# Nanobody designs against MraZ

The target was the transcriptional regulator MraZ from a Deltaproteobacteria bacterium.

Target sequence: MGNPAPANGMFRGNFEHVVDDKGRVAIPARFREALSGLHEERLVVTKFGHRGRRCLDAYPLGTWRRFERRILSKNRFHQRVIAFSNYYVGGAQECQLDGQGRILIPDDLRKYARLGRAAMFAGDIDKFRIWNTETWQEVFEKDEHFVLDNPELLAELEL

Starting nanobody, numbered sequentially along the chain: QVQLQESGGGLVQAGGSLRLSCAASGSTFSRLDMGWYRQAPGKQRELLASIRSDGITEYADSVKDRFTISRDNAKNTVYLQINSLKPEDTAVYYCNSKDTSPDGYVQRYWGQGTQVTVSS

All structures and outcomes described here came from computer prediction, and none was measured in an experiment.

## The CDR3 loop along target residues 15 to 18

Round 1 made D103T+G104A in the binder's CDR3. D103 had only grazed the target's H17, A26 and R32, while G104 shared a backbone hydrogen bond with the target's V18. Predicted binding was far weaker, and the starting design remained the parent. The variant could not be placed reliably on the target. Glycine allows backbone angles that other residues resist, so even a methyl group at 104 may have disturbed the pairing with V18, though D103T could also have contributed.

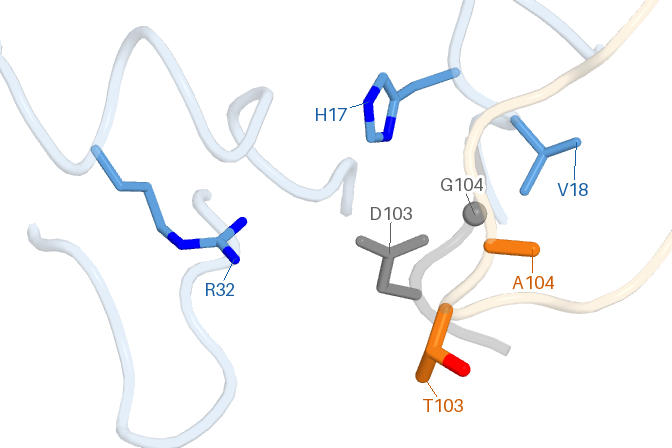
D103T+G104A overlaid on the parent's pose near target H17, V18 and R32, with old side chains in gray, new ones in orange and target residues in blue. Dashes in these pictures mark polar contacts in a single prediction; the discussion ignores those that don't recur across predictions.

Round 2 made T100V+P102D. T100 had rested against the target's V18, and P102 had no lasting contact with MraZ. The pair was predicted to strengthen binding, and this design became the parent. V100 still lay against V18, D102 stayed free of the target, and the binder's D103 gained a backbone hydrogen bond to H17. Valine swaps threonine's hydroxyl for a methyl, which plausibly suited a nonpolar neighbor, while losing the proline may have let the loop resettle.

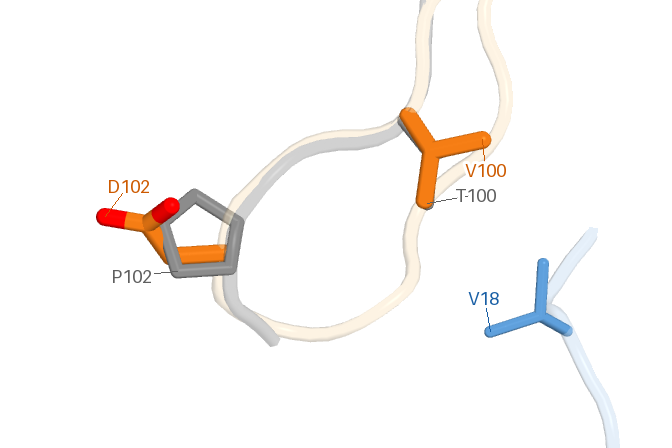
T100V+P102D beside target V18.

Round 3 made D103S+Y105L, at the residue hydrogen-bonded to the target's H17 and at the tyrosine lying against its F15 and H17. Predicted binding was weaker, so the parent stayed. S103 only brushed H17 and A26. L105 kept the tyrosine's partners, and both it and the binder's G104 made backbone hydrogen bonds to H17. The lost bond at 103 may have mattered, but with others appearing, the contacts did not clearly explain the result.

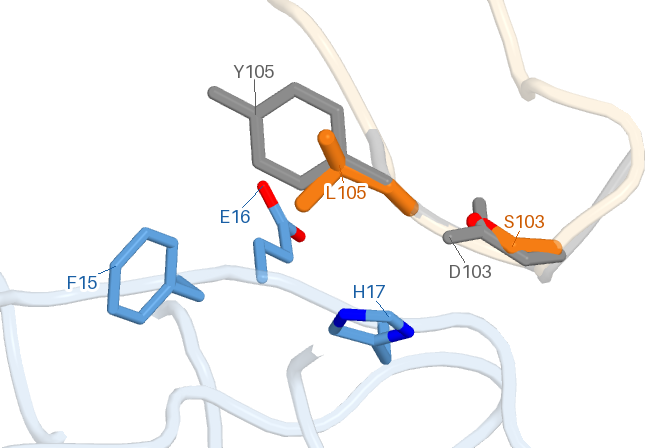
D103S+Y105L with target F15, E16 and H17.

Round 4 made V100S+D103E+Y105D. The old binder residues had covered V18, bonded to H17 and leaned on F15 and H17, respectively. These changes were predicted to weaken binding greatly and were dropped. No dependable complex emerged. Serine would offer V18 less nonpolar surface, and an aspartate at 105 would bring negative charge near the target's E16, either of which might have been costly.

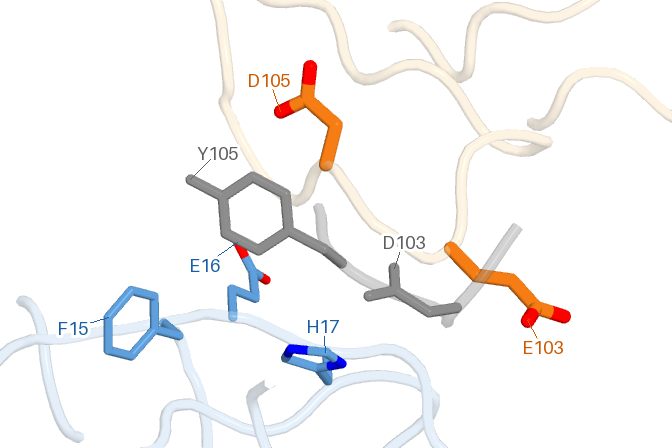
D103E and Y105D overlaid on the parent's pose near target F15, E16 and H17.

Round 5 made D103R+G104E+V106T. Binder residues 103 and 104 had been hydrogen-bonded to H17 and V18. V106 had paired its backbone with that of the target's E16 and nestled against E16 and H17. Predicted binding fell sharply, leaving the parent in place. The variant's position was uncertain. A charge reversal, a long side chain replacing glycine and a new hydroxyl had all landed where the loop met the target strand, and their effects could not be separated.

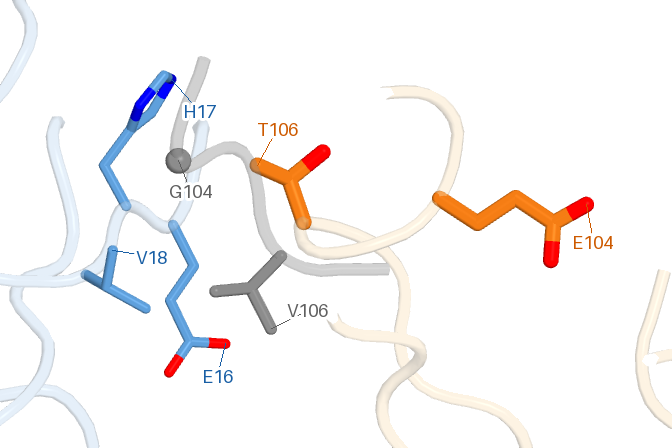
G104E and V106T overlaid on the parent's pose along target E16, H17 and V18.

Round 6 made G104A+R108K, at the glycine paired with the target's V18 and the arginine that formed a salt bridge with its E16. Much weaker binding was predicted, and neither change was kept. No convincing binding mode was found. Lysine retains the charge but lacks arginine's reach and forked hydrogen bonding. Still, G104A had also been present in round 1, which made it a suspect here too.

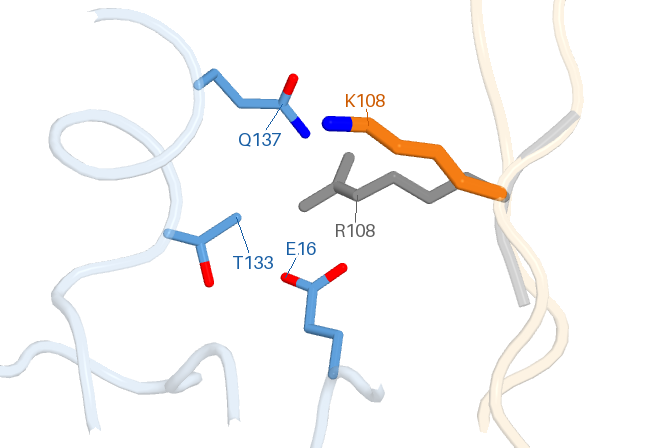
R108K overlaid on the parent's pose near target E16, T133 and Q137.

Round 7 made Y105N+R108L. The binder's Y105 had touched F15 and H17, and R108 had paired with the charge of E16. The variant was predicted to bind far more weakly and was set aside. Its placement was unreliable. Leucine cannot form a salt bridge, so leaving E16 without its partner was a plausible cause, although asparagine at 105 may have shared the blame.

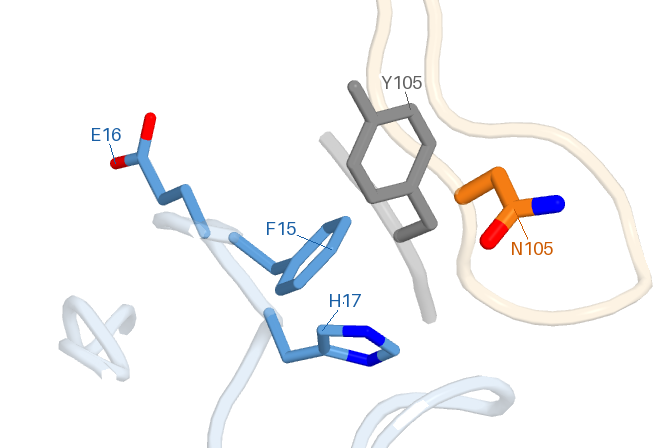
Y105N overlaid on the parent's pose beside target F15, E16 and H17.

Round 8 made Y105F+V106N, in neighboring binder residues that together had lain along the target's F15, E16 and H17. Predicted binding was again far weaker, and the parent was retained. The complex was too uncertain to read contacts from. Phenylalanine preserves the ring, so the likelier cause was asparagine at 106, which is polar and less suited than valine to an extended backbone.

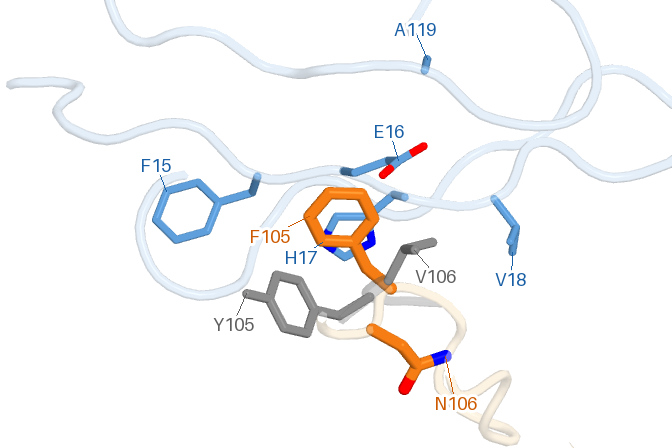
Y105F+V106N overlaid on the parent's pose near target F15, E16, H17, V18 and A119.

Round 9 made D103N+V106F. D103 had supplied a hydrogen bond to the target's H17, and V106 had sat against E16 and H17. This combination was predicted to weaken binding severely and went no further. No trustworthy arrangement was obtained. Phenylalanine is nonpolar, but its ring may have been too bulky to let the backbones meet. Removing the charge at 103 was another possible cause.

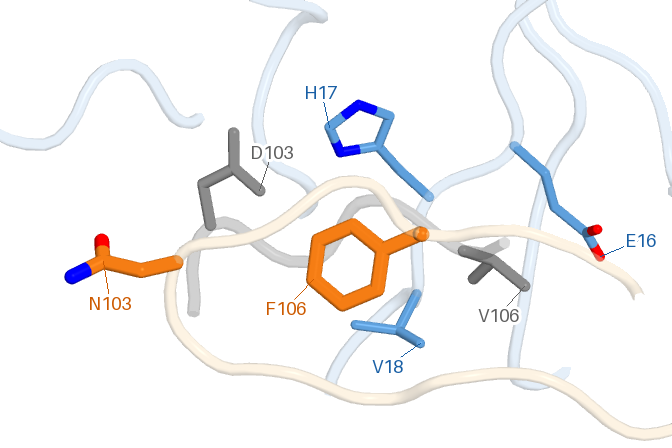
D103N+V106F overlaid on the parent's pose along target E16, H17 and V18.

## CDR2 near target R117, with the CDR3 strand

Round 10 made R52K+V106D. The binder's R52, in CDR2, had been close to the similarly charged R117 of the target, and V106 had been paired with E16. Predicted binding dropped steeply, so the round 2 design remained the parent. The variant found no settled position. R52K left the charge unchanged, whereas V106D would set one carboxylate against another at E16, making it the more probable problem.

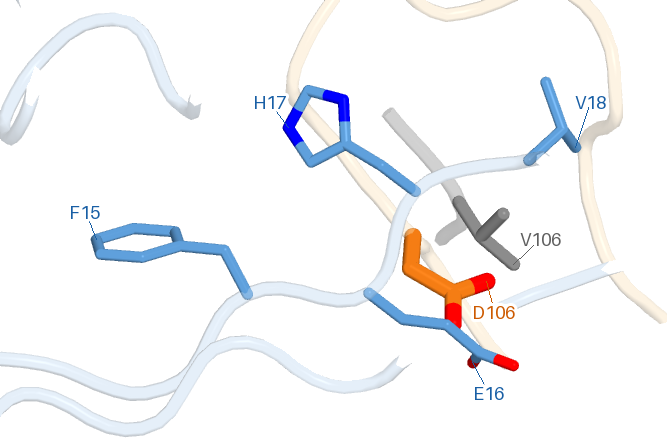
V106D overlaid on the parent's pose near target F15, E16, H17 and V18.

Round 11 made Y105S+V106I. Y105 had contacted the target's F15 and H17, and V106 its E16 and H17. Predicted binding was essentially unchanged, and the parent was not replaced. S105 touched H17 but no longer F15, and the binder's D103 lost its hydrogen bond to H17. I106 kept the backbone bond and valine's contacts while also reaching V18. The gain and losses may have cancelled, and the ring at 105 appeared dispensable, at least alongside isoleucine.

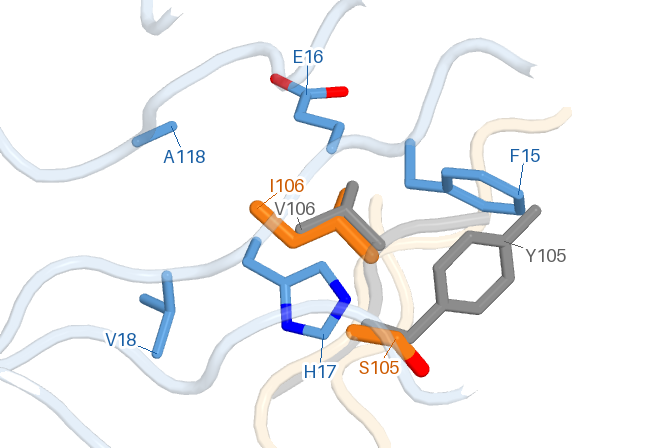
Y105S+V106I with target F15, E16, H17, V18 and A118.

Round 12 made G104S+Y105I, where the binder had been backbone-bonded to V18 and had leaned on F15 and H17. A large weakening of binding was predicted, and both changes were discarded. The variant could not be positioned with any certainty. Since 105 had tolerated serine, suspicion fell again on the loss of glycine, although a branched residue at 105 might also have fitted poorly.

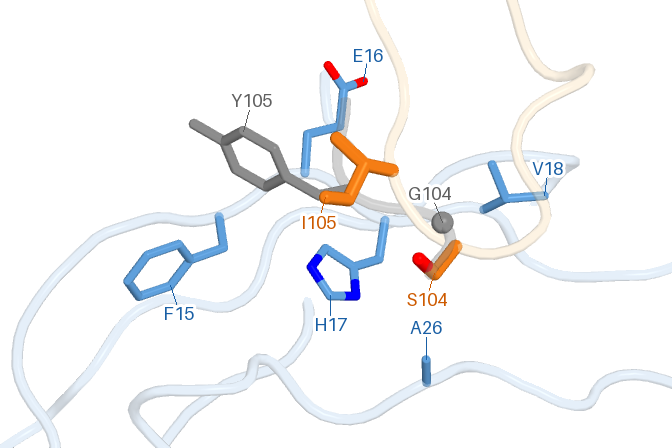
G104S+Y105I overlaid on the parent's pose near target F15, E16, H17, V18 and A26.

Round 13 made R52Y+V106I. R52 had faced the positive charge of the target's R117, and V106 had lain against E16 and H17. Predicted binding was stronger, and the variant became the new parent. Y52 rested on R117, and I106 again added V18 to its partners. In the binder's framework, Y37 and L47 came against the target's E134, and Q44 gained a hydrogen bond to the backbone of E138. Tyrosine may have relieved repulsion while isoleucine filled more space along the strand, but neither was tested alone.

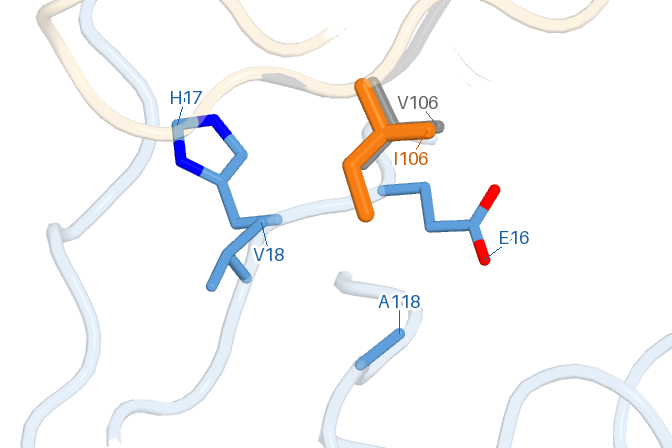
V106I with target E16, H17, V18 and A118.

Round 14 made Y52W+I56A+G104R. The binder's Y52 had lain against R117, I56 had only skimmed it, and G104 had been bonded to V18. The set was predicted to weaken binding drastically and was not carried forward. No reliable complex was produced. Arginine at 104 would add bulk at the backbone pairing and positive charge near the target's R32, a likely cause, though the CDR2 changes could not be cleared.

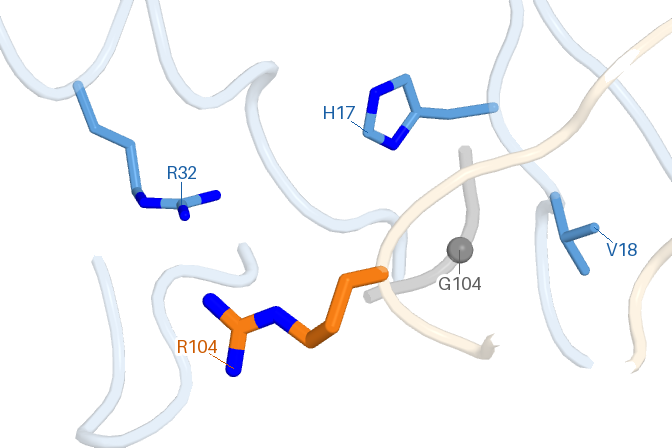
G104R overlaid on the parent's pose near target H17, V18 and R32.

Round 15 made Y52E+I106S. Y52 had touched the target's R117, while I106 had spanned E16, H17 and V18 and was backbone-bonded to E16. Predicted binding was much weaker, so the parent stood. The variant's placement was doubtful. Glutamate might have been expected to suit R117, but any benefit was not apparent, perhaps because serine gave up most of the nonpolar bulk at 106.

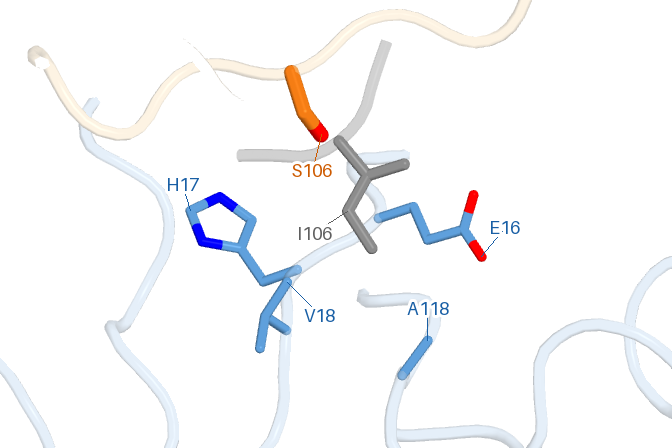
I106S overlaid on the parent's pose near target E16, H17, V18 and A118.

Round 16 made Y52E+D54Y+Y105V. The binder's Y52 had leaned on R117, D54 had formed a salt bridge with it, and Y105 had met F15 and H17. Far weaker binding was predicted, and the parent was kept. No well-defined complex resulted. Moving the acid from 54 to 52 may have broken the salt bridge without replacing it, and valine at 105 was a further unknown.

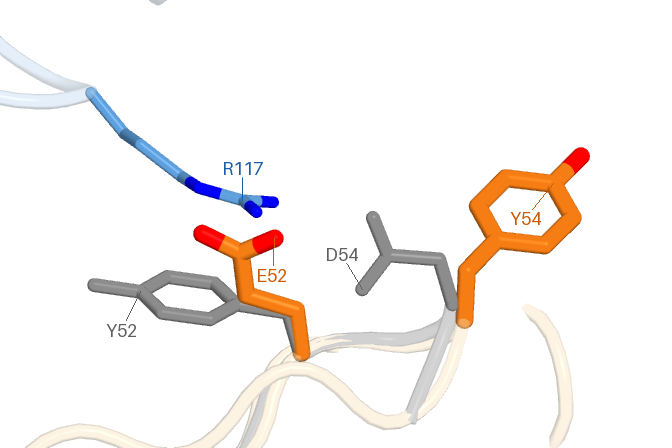
Y52E and D54Y overlaid on the parent's pose beside target R117.

Round 17 made Y52R+K98M+Y105S. Y52 had rested on the target's R117, K98 in CDR3 had no consistent contact, and Y105 had touched F15 and H17. Together they were predicted to strengthen binding, and all were adopted. The restored R52 formed a salt bridge with the target's D21 and lay against R117 despite their matching charges. M98 also met R117, and S105 touched H17. R117's salt bridge shifted from the binder's D54 to D33 in CDR1. Removing the lysine's charge may have helped R117 settle against the binder, though no variant isolated that change.

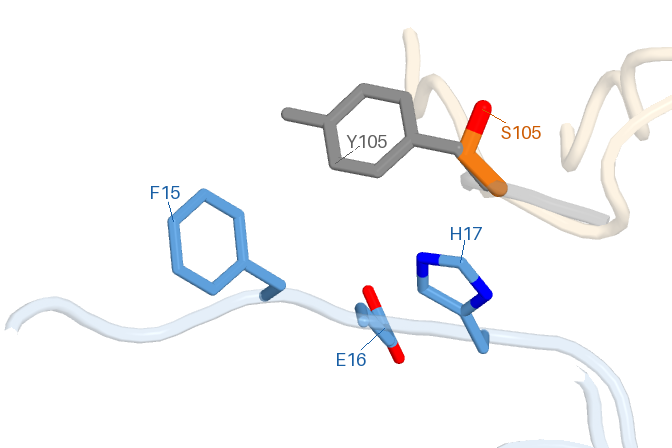
Y105S beside target F15, E16 and H17.

## The whole interface

The round 17 design was the best overall. It carried K98M+T100V+P102D+Y105S+V106I, with position 52 back at arginine. Its predicted binding was far stronger than the starting design's, though confidence in the modelled interface was only moderate.

Final nanobody: QVQLQESGGGLVQAGGSLRLSCAASGSTFSRLDMGWYRQAPGKQRELLASIRSDGITEYADSVKDRFTISRDNAKNTVYLQINSLKPEDTAVYYCNSMDVSDDGSIQRYWGQGTQVTVSS

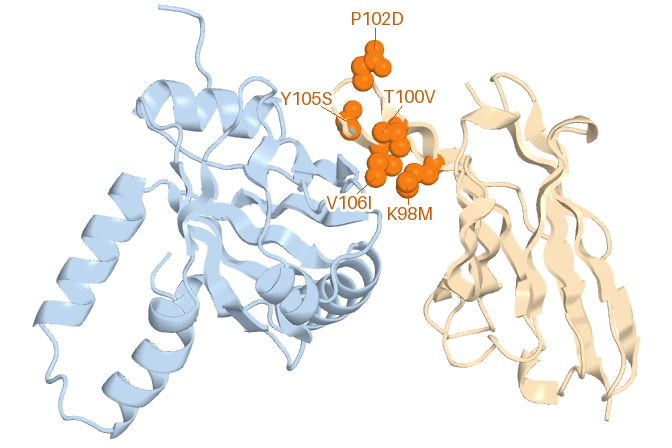
The final complex, with the target in pale blue, the binder in pale orange and side chains that differ from the start as orange spheres.

The predictions favored a CDR3 that paired its backbone with the target's E16 and V18. That meant glycine at binder position 104, a branched nonpolar residue at 106 (isoleucine, which finally also reached A118, or valine), valine at 100 against V18, and arginine at 108 to bridge to E16. Position 105 could be tyrosine or serine.

Around the target's R117, they favored methionine at binder position 98 and a nearby aspartate, finally D33. Position 52 accepted tyrosine, or arginine when it could reach the target's D21. Framework Y37 and L47 against E134, and Q44 against E138 and E141, completed the interface.

Predicted binding was weaker in every variant that replaced D103, G104 or R108, put a polar or aromatic residue at 106, or put glutamate at 52. These are the changes to avoid, bearing in mind that each was tried only in combination with others.